# Substitutions in a nanobody directed at a PqqD family chaperone

The target was a lasso peptide biosynthesis PqqD family chaperone from Gammaproteobacteria.

Target sequence: MLNINKTIKRTEGIVEVVIDGELVMMSIENGAYYGLDTVASRVWELIEKPQTIKAICEQLLEEFDVTKEQCLEDIFTFLNSMDEQKVIDIVN

Starting nanobody, numbered sequentially like the target: QVQLVESGGGLVQPRGSLRLSCAASGFIIVLNPMSWYRQAPGKEREMVSTIRQLFGSTNYSDSVKGRFTISRDNAKNTVYLHMNSLKPEDTAVYYCNALGLPAGPWGQGTQVTVSS

The two are predicted to dock like this:
């Protein structure tokens, strides 16, 4: 169960490529790839080093015109999906 | 293996409505931007609509803006294109695409025909 105090880090072994100005991540283990738009790419950048969900959302609120409620709702959904695909790890 | 299957096309009268579906396997649609494209006979494939991963961001071509709505259902791993006020000019094969890349993945498409 995710909450704002959880720390997110990247899973090892995810390969990144920029194609036509968009980030594509690849998991050889999962046999899958993921295209990230501007906002999702920003989230990936923010977790280059481990980050709390709170810190991620605070930064996104500064950069994008979105309410705090919408930011948290979307971030929890997105990060839960990344965790299910083992693209991120939940620390603490 | 990534697969996309479009469905929901058919023959419809002008000003009618259709809902297209794009069922995905081999990836999770909430983690990928998804797009609808269409290709009419003798024309190049053109973007119709895109739905982004975060913050509910959608884009539409000028030709469909106000008439078409893209949406997704994460529980069903499916993207929809709700088409209203259809015109003969909307006649085309409609394709969905993950990642927005020209190389794919691409499905077989679904034919939409709007009678004159």
């Amino acid at each position: 169960m995710l909450n704002i105090n959880k720390t997110i880090k990247r899973t090892e072994g995810i390969v990144e490529v920029v194609i036509d100005g968009e980030l594509v991540m690849m998991s050889i283990e999962n046999g899958a790839y993921y295209g990230l738009d501007t906002v999702a790419s920003r989230v990936w950048e923010l977790i280059e080093k481990p980050q709390t969900i709170k810190a991620i959302c605070e930064q996104l609120l500064e950069e994008f015109d979105v309410t705090k409620e919408q930011c948290l709702e979307d971030i929890f959904t997105f990060l839960n999906s990344m965790d299910e695909q083992k693209v991120i790890d939940i620390v603490n | 293996q990534v697969q996309l299957v479009e469905s929901g096309g058919g023959l419809v009268q002008p000003r009618g409505s259709l809902r297209l579906s794009c069922a995905a396997s081999g990836f999770i649609i909430v983690l990928n931007p998804m797009s609808w494209y269409r290709q009419a006979p003798g024309k190049e494939r053109e973007m119709v609509s895109t739905i982004r991963q975060l913050f509910g961001s959608t884009n539409y071509s000028d030709s469909v803006k106000g008439r078409f709505t893209i949406s997704r259902d994460n529980a069903k791993n499916t993207v929809y294109l709700h088409m209203n006020s259809l015109k003969p000019e909307d006649t085309a094969v409609y394709y969905c695409n993950a990642l927005g890349l020209p190389a794919g993945p691409w499905g077989q498409g679904t034919q939409v025909t709007v009678s004159s």

All structures and outcomes described here were predicted by computation rather than measured.

## Step 1: Pro102Ala

Binder Pro102, in CDR3, grazed target Asp20. Our calculations indicated that Pro102Ala was neutral toward complex formation. Alanine made no lasting contact, suggesting that the proline had contributed little. The starting design remained the template.

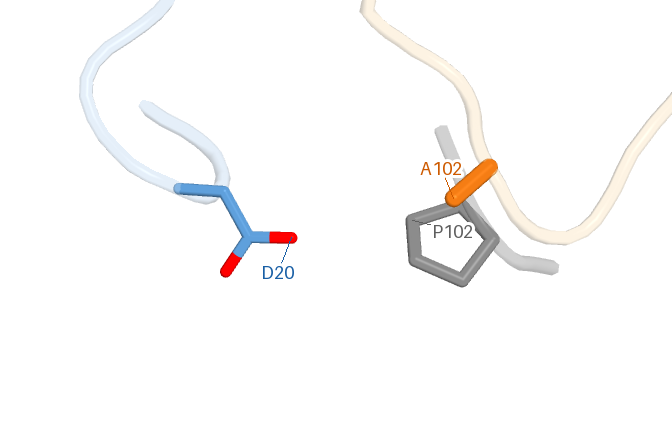
Pro102Ala beside target Asp20, with the old side chain gray, the new one orange and target residues blue. In every panel, a dashed line is a polar contact in that particular model; some don't hold up in repeat predictions, and the text doesn't count them.

## Step 2: Val30Ile + Pro102Ser

Binder Val30, in CDR1, brushed helical target residues Thr77, Phe78 and Ser81, while Pro102 skimmed target Asp20. With both substitutions, the complex was predicted to be about as stable as before. Ile30 rested against target Phe78 and Ser102 hydrogen-bonded to target Asp20, but these apparently peripheral contacts brought no net benefit. Neither substitution was kept.

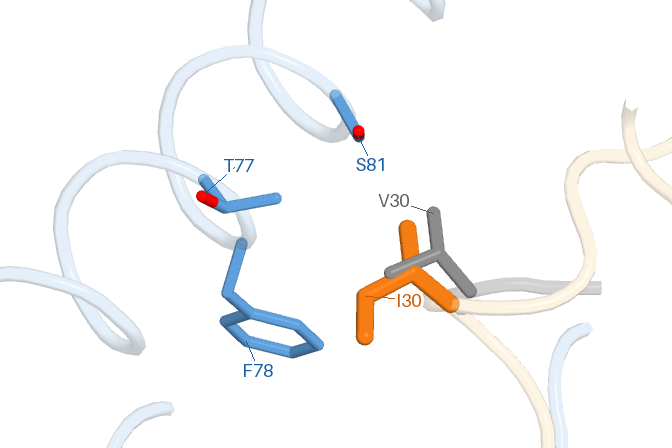
Val30Ile beside target Thr77, Phe78 and Ser81.

## Step 3: Gly100Ala + Pro102Ser

In CDR3, binder Gly100 had no persistent contact, and Pro102 only grazed target Asp20. The variant kept roughly the same predicted affinity. Ala100 just reached target Tyr33 and Gly35, probably too lightly to matter, and Ser102 formed no hydrogen bond this time. The template was unchanged.

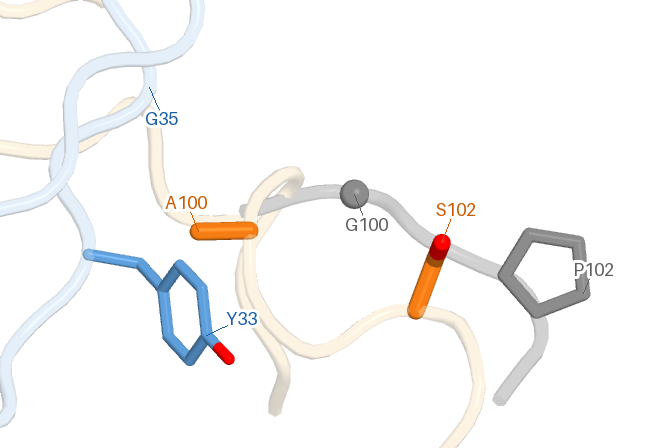
Gly100Ala + Pro102Ser near target Tyr33 and Gly35, with the old binder laid onto the new pose.

## Step 4: Val30Ile + Phe55Gly

Binder Val30 lay lightly against target Phe78 and its neighbors. Phe55, in CDR2, nestled among target Val39, Leu60, Phe64, Val66, Cys71 and Asp74, its backbone hydrogen-bonding to Asp74. The pair was predicted to fall far behind the template and was dropped. No reliable binding geometry emerged. Since Val30Ile had been tolerated, the likelier cause was removing the ring from a largely hydrophobic pocket.

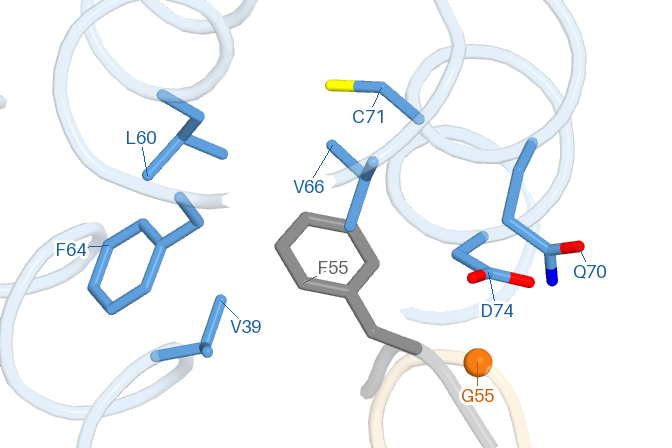
Phe55Gly among target Val39, Leu60, Phe64, Val66, Cys71 and Asp74.

## Step 5: Ile28Pro

Binder Ile28, in CDR1, leaned on target Gln85. Carrying Ile28Pro, the binder was predicted to attach more firmly, and this variant became the template. Proline touched the same residue, so contacts did not explain the gain; its ring may have stiffened the loop in a useful shape.

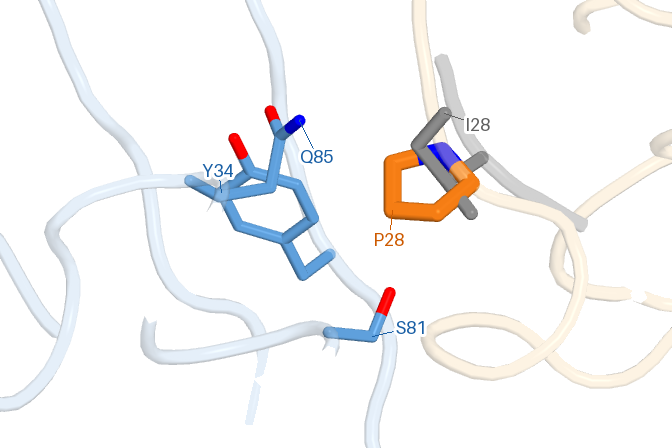
Ile28Pro near target Tyr34, Ser81 and Gln85.

## Step 6: Leu31Arg + Asn32Phe + Gln53Asn + Phe55Leu

In CDR1, binder Leu31 lay among target Tyr34, Phe78, Ser81, Met82 and Gln85, and Asn32 hydrogen-bonded to the target Gly35 backbone. In CDR2, Gln53 bonded to the target backbone at Gly35 and Asp37, while Phe55 filled its pocket. For predicted binding, the combination was severely detrimental and was discarded. The binder could not be placed with confidence. A charge in a nonpolar site, a bulkier residue at 32 and shorter reach in CDR2 could all have contributed.

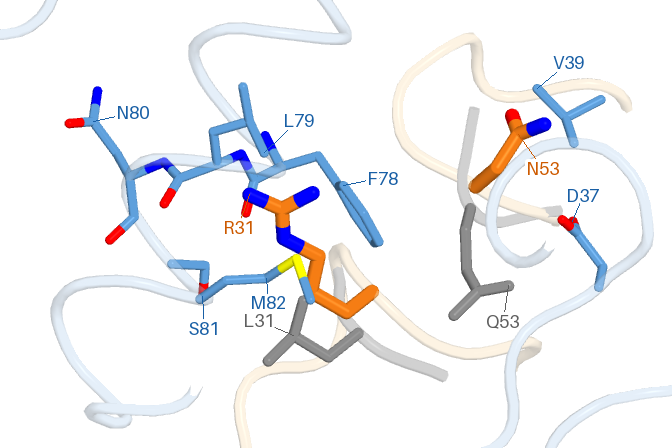
Leu31Arg + Gln53Asn near target Asp37, Phe78 and Met82, with the variant laid onto the earlier design's pose.

## Step 7: Arg52Thr

Binder Arg52, in CDR2, made only glancing contact with target Asp37. Our calculations indicated that Arg52Thr neither favored nor disfavored the complex appreciably. Threonine touched Asp37 just as lightly, suggesting that the opposite charges had not formed an important pair. The template was retained.

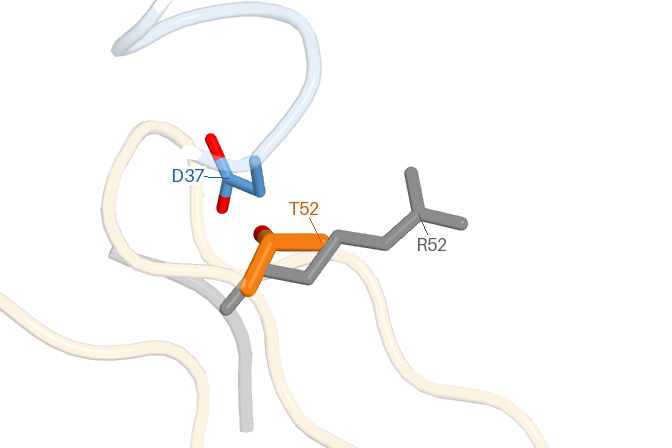
Arg52Thr beside target Asp37.

## Step 8: Leu31Ile + Leu54Lys

Binder Leu31 sat between target Tyr34 and Phe78, while Leu54, in CDR2, contacted target Val39, Ala40, Asp74, Ile75 and Phe78. With both substitutions, the modelled complex was far less stable, and neither was kept. No dependable pose was found. Burying lysine among mostly nonpolar helix residues was probably costly, although isoleucine's different branching may also have fitted poorly.

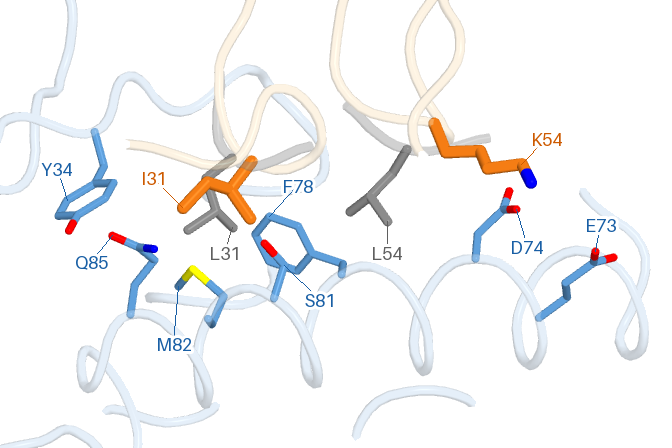
Leu31Ile + Leu54Lys near target Tyr34, Asp74, Phe78 and Met82.

## Step 9: Asn32Asp + Gly104Glu

Binder Asn32 touched target Tyr34 and bonded to the Gly35 backbone; Gly104, in CDR3, had no regular partner. The variant lost predicted affinity and was set aside. Asp32 preserved those interactions and Glu104 added none, so contacts did not account for the loss. Added negative charge may have been unfavorable near this acidic target.

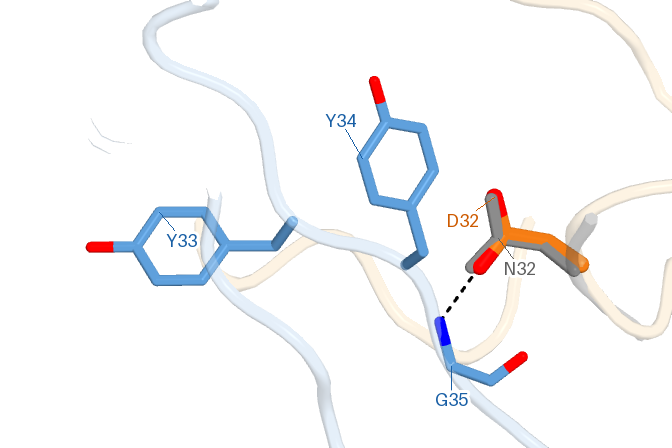
Asn32Asp beside target Tyr33, Tyr34 and Gly35.

## Step 10: Asn32Tyr

Binder Asn32 met the target strand at Tyr34 and Gly35. Asn32Tyr was predicted to come out behind the template, which was retained. Tyrosine lay against target Tyr33 and Tyr34, and the hydrogen bond moved from the Gly35 backbone to that of Tyr33. Binder Leu31 lost target Met82 and binder Leu99 lost target Gly35, suggesting that the larger ring displaced neighbors in this template.

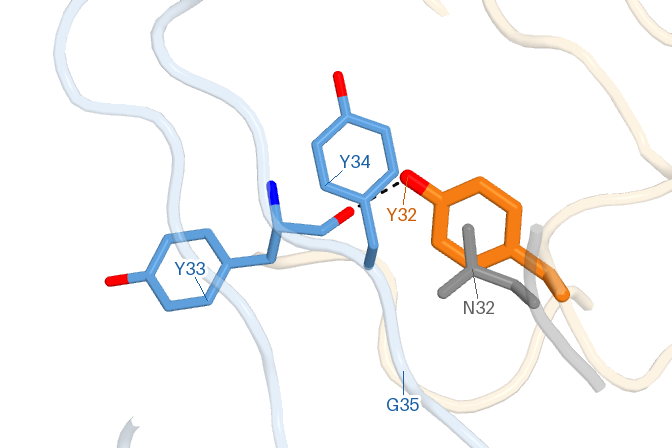
Asn32Tyr beside target Tyr33, Tyr34 and Gly35.

## Step 11: Pro33Ala + Gln53His

Binder Pro33, in CDR1, covered target Gly35, while Gln53 bonded to the target backbone at Gly35 and Asp37. Carrying both substitutions, the binder was expected to attach less firmly, so neither was adopted. Ala33 only skimmed target Asp37, and His53 turned toward target Thr77 and Phe78, bonding to the Asp74 backbone. These contacts apparently could not replace the hold on the strand and adjoining loop.

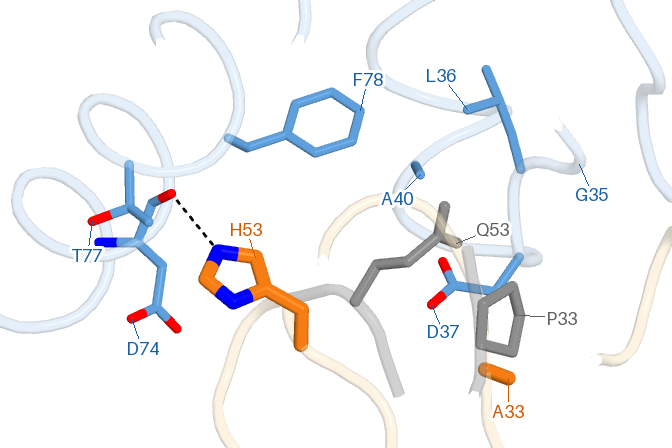
Pro33Ala + Gln53His near target Gly35, Asp37, Asp74, Thr77 and Phe78.

## Step 12: Leu31Ala + Phe55Lys

Binder Leu31 occupied the site beside target Phe78 and Met82, and Phe55 the pocket lined by target Val39 and Phe64. In the calculations, the pair was highly detrimental to binding and was rejected. The pose became uncertain. Alanine presumably underfilled one hydrophobic site while lysine brought charge into the other, though their effects were not separated.

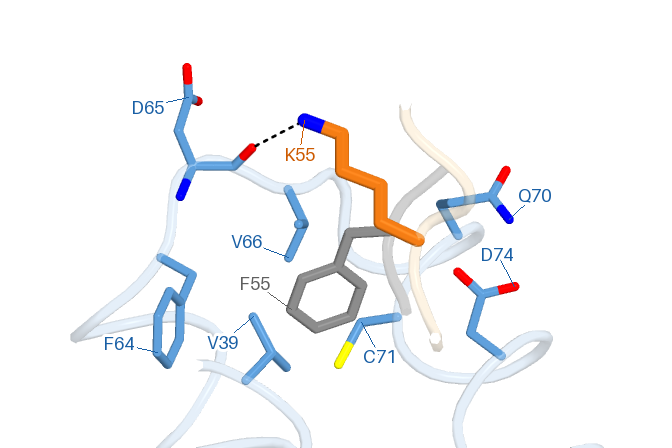
Phe55Lys near target Val39, Phe64, Val66, Cys71 and Asp74.

## Step 13: Leu54Ser + Gly56Leu

Binder Leu54 bridged the target helices bearing Val39 and Phe78, and its CDR2 neighbor Gly56 grazed target Asp74. Our calculations indicated that the pair strongly disfavored complex formation, leaving the template unchanged. Ser54 hydrogen-bonded to target Asp37 but kept only Val39 of its former partners, Leu56 hardly engaged, and binder Phe55 lost target Leu60. New hydrogen bonding apparently did not repay lost hydrophobic burial, and replacing glycine may have strained the loop.

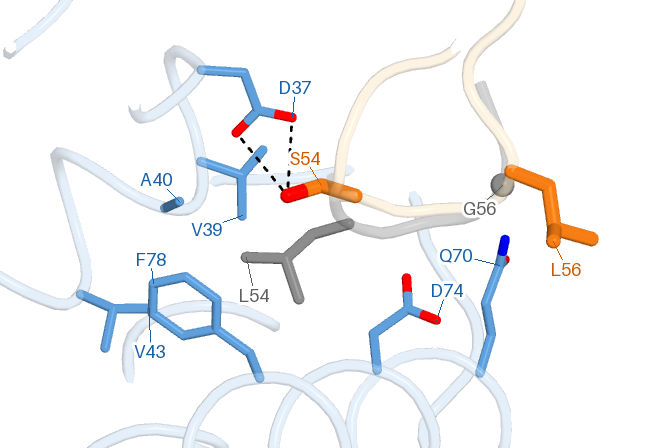
Leu54Ser + Gly56Leu near target Asp37, Val39, Gln70, Asp74 and Phe78.

## Step 14: Pro28His + Gln53Val + Leu54Met + Pro105Met

Binder Pro28 touched target Gln85, Gln53 bonded to the target backbone, Leu54 bridged the helices, and Pro105, in CDR3, had no lasting contact. With these substitutions, the complex was predicted to be less stable, and none was kept. His28 hydrogen-bonded to target Gln85, Met54 preserved leucine's contacts and Met105 added none. Val53 reached target Phe78 but lacked glutamine's side-chain hydrogen bonds, a plausible cause alongside the removal of Pro28.

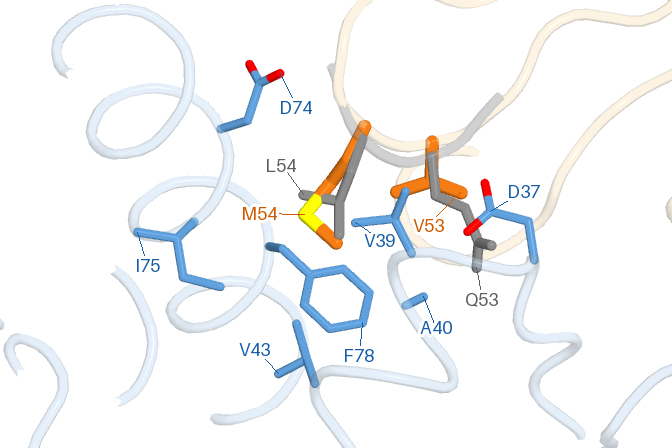
Gln53Val + Leu54Met near target Asp37, Val39, Ala40, Ile75 and Phe78.

## Step 15: Arg52Thr + Ser57Arg + Gly100Ala + Pro102Ser

Binder Arg52 brushed target Asp37, while Ser57 in CDR2 and Gly100 and Pro102 in CDR3 had no consistent partners. The variant gained predicted affinity and became the template. Ala100 settled against target Tyr33 and Tyr34, Arg57 grazed target Val39 and Phe64, and binder Leu31 gained a backbone-to-backbone hydrogen bond with target Gly35. A closer fit along the strand or arginine's positive charge may have helped. Only Ser57Arg was previously untried, but its effect was not isolated.

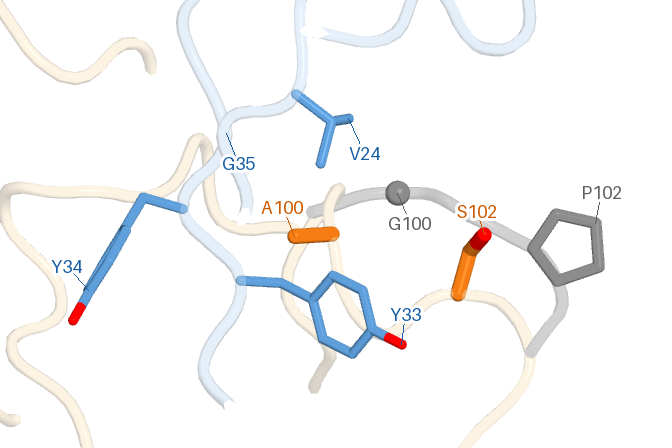
Gly100Ala + Pro102Ser near target Tyr33, Tyr34 and Gly35, with the old binder laid onto the new pose.

## Step 16: Asn32Tyr + Ala103Leu

Binder Asn32 bonded to the target Gly35 backbone, and Ala103, in CDR3, made no sustained contact. The pair was predicted to come out ahead of the template and was carried forward. Tyr32 again contacted target Tyr33 and Tyr34 and bonded to the Tyr33 backbone, while Leu103 also covered Tyr33. Because Asn32Tyr alone had been unfavorable earlier, the gain probably depended on Leu103, the revised template or both.

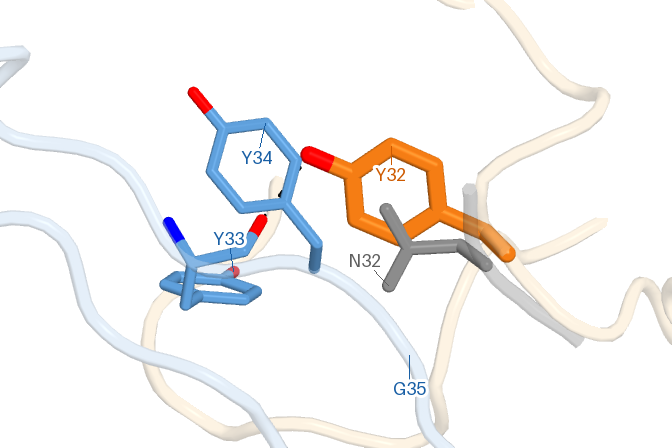
Asn32Tyr beside target Tyr33, Tyr34 and Gly35.

## Step 17: Val30Ile

Binder Val30 now rested on target Thr77 and Phe78. Carrying Val30Ile, the binder was expected to attach about as firmly as before. Isoleucine met the same residues, suggesting that its extra carbon found little more surface to bury. Valine was retained.

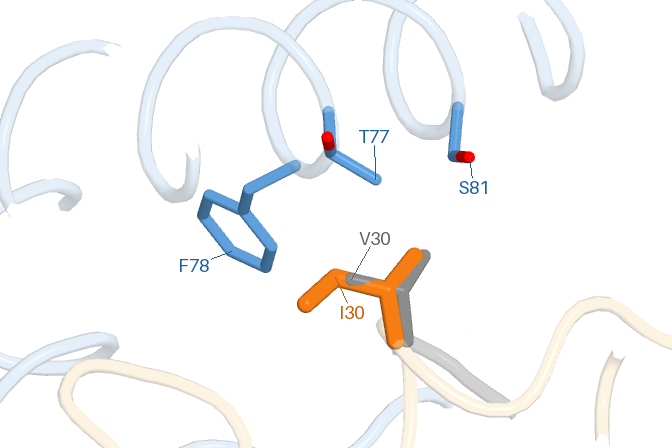
Val30Ile beside target Thr77, Phe78 and Ser81.

## Step 18: Leu101Pro + Gly104Ser

In CDR3, binder Leu101 lay against target Ile19, while Gly104 had no stable partner. For predicted binding, the pair was strongly detrimental and was not adopted. Neither new residue engaged the target, and binder Leu31 and Gln53 lost interactions with target Gly35. The Ile19 contact had also lapsed without penalty in step 17, so a distorted CDR3 was the likelier explanation.

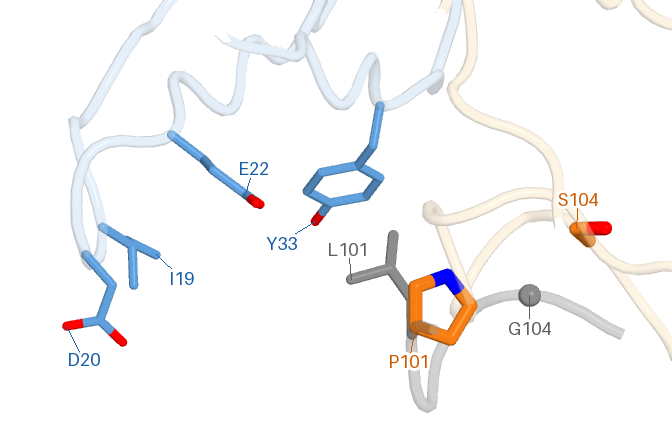
Leu101Pro + Gly104Ser near target Ile19, Asp20, Glu22 and Tyr33.

## Final design and target preferences

The best design, from step 16, carried Ile28Pro + Asn32Tyr + Arg52Thr + Ser57Arg + Gly100Ala + Pro102Ser + Ala103Leu. It was predicted to bind far better than the start, with a confidently modelled interface.

Final sequence: QVQLVESGGGLVQPRGSLRLSCAASGFPIVLYPMSWYRQAPGKEREMVSTITQLFGRTNYSDSVKGRFTISRDNAKNTVYLHMNSLKPEDTAVYYCNALALSLGPWGQGTQVTVSS

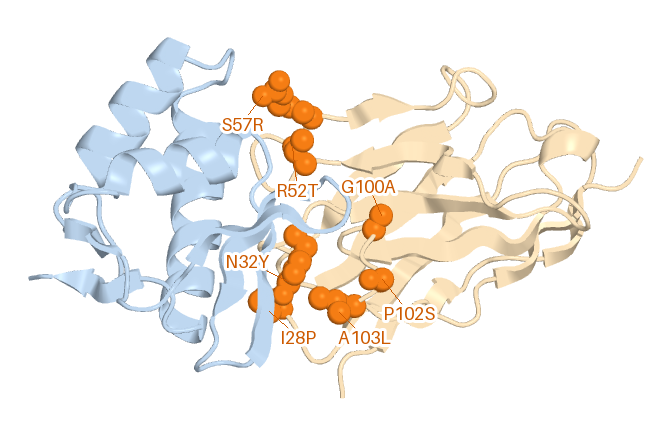
The final complex, with the target pale blue, the binder pale orange and side chains differing from the start as orange spheres.

The predictions favored keeping large hydrophobic anchors: binder Leu31 against target Tyr34, Phe78 and Met82, Leu54 between the helices, and Phe55 in the pocket around target Val39, Leu60 and Phe64. They also favored binder Gln53, whose amide reached the target backbone at Gly35 and Asp37. Gains came around this core, with proline at binder position 28 and, in combination, Tyr32 and Leu103 covering target Tyr33. Binder positions 30, 52 and 102 tolerated the substitutions tried.

The predictions argued against small or charged residues at the anchors, replacing Gln53, adding acidic residues and placing proline at binder position 101, although each of these was examined only alongside other substitutions.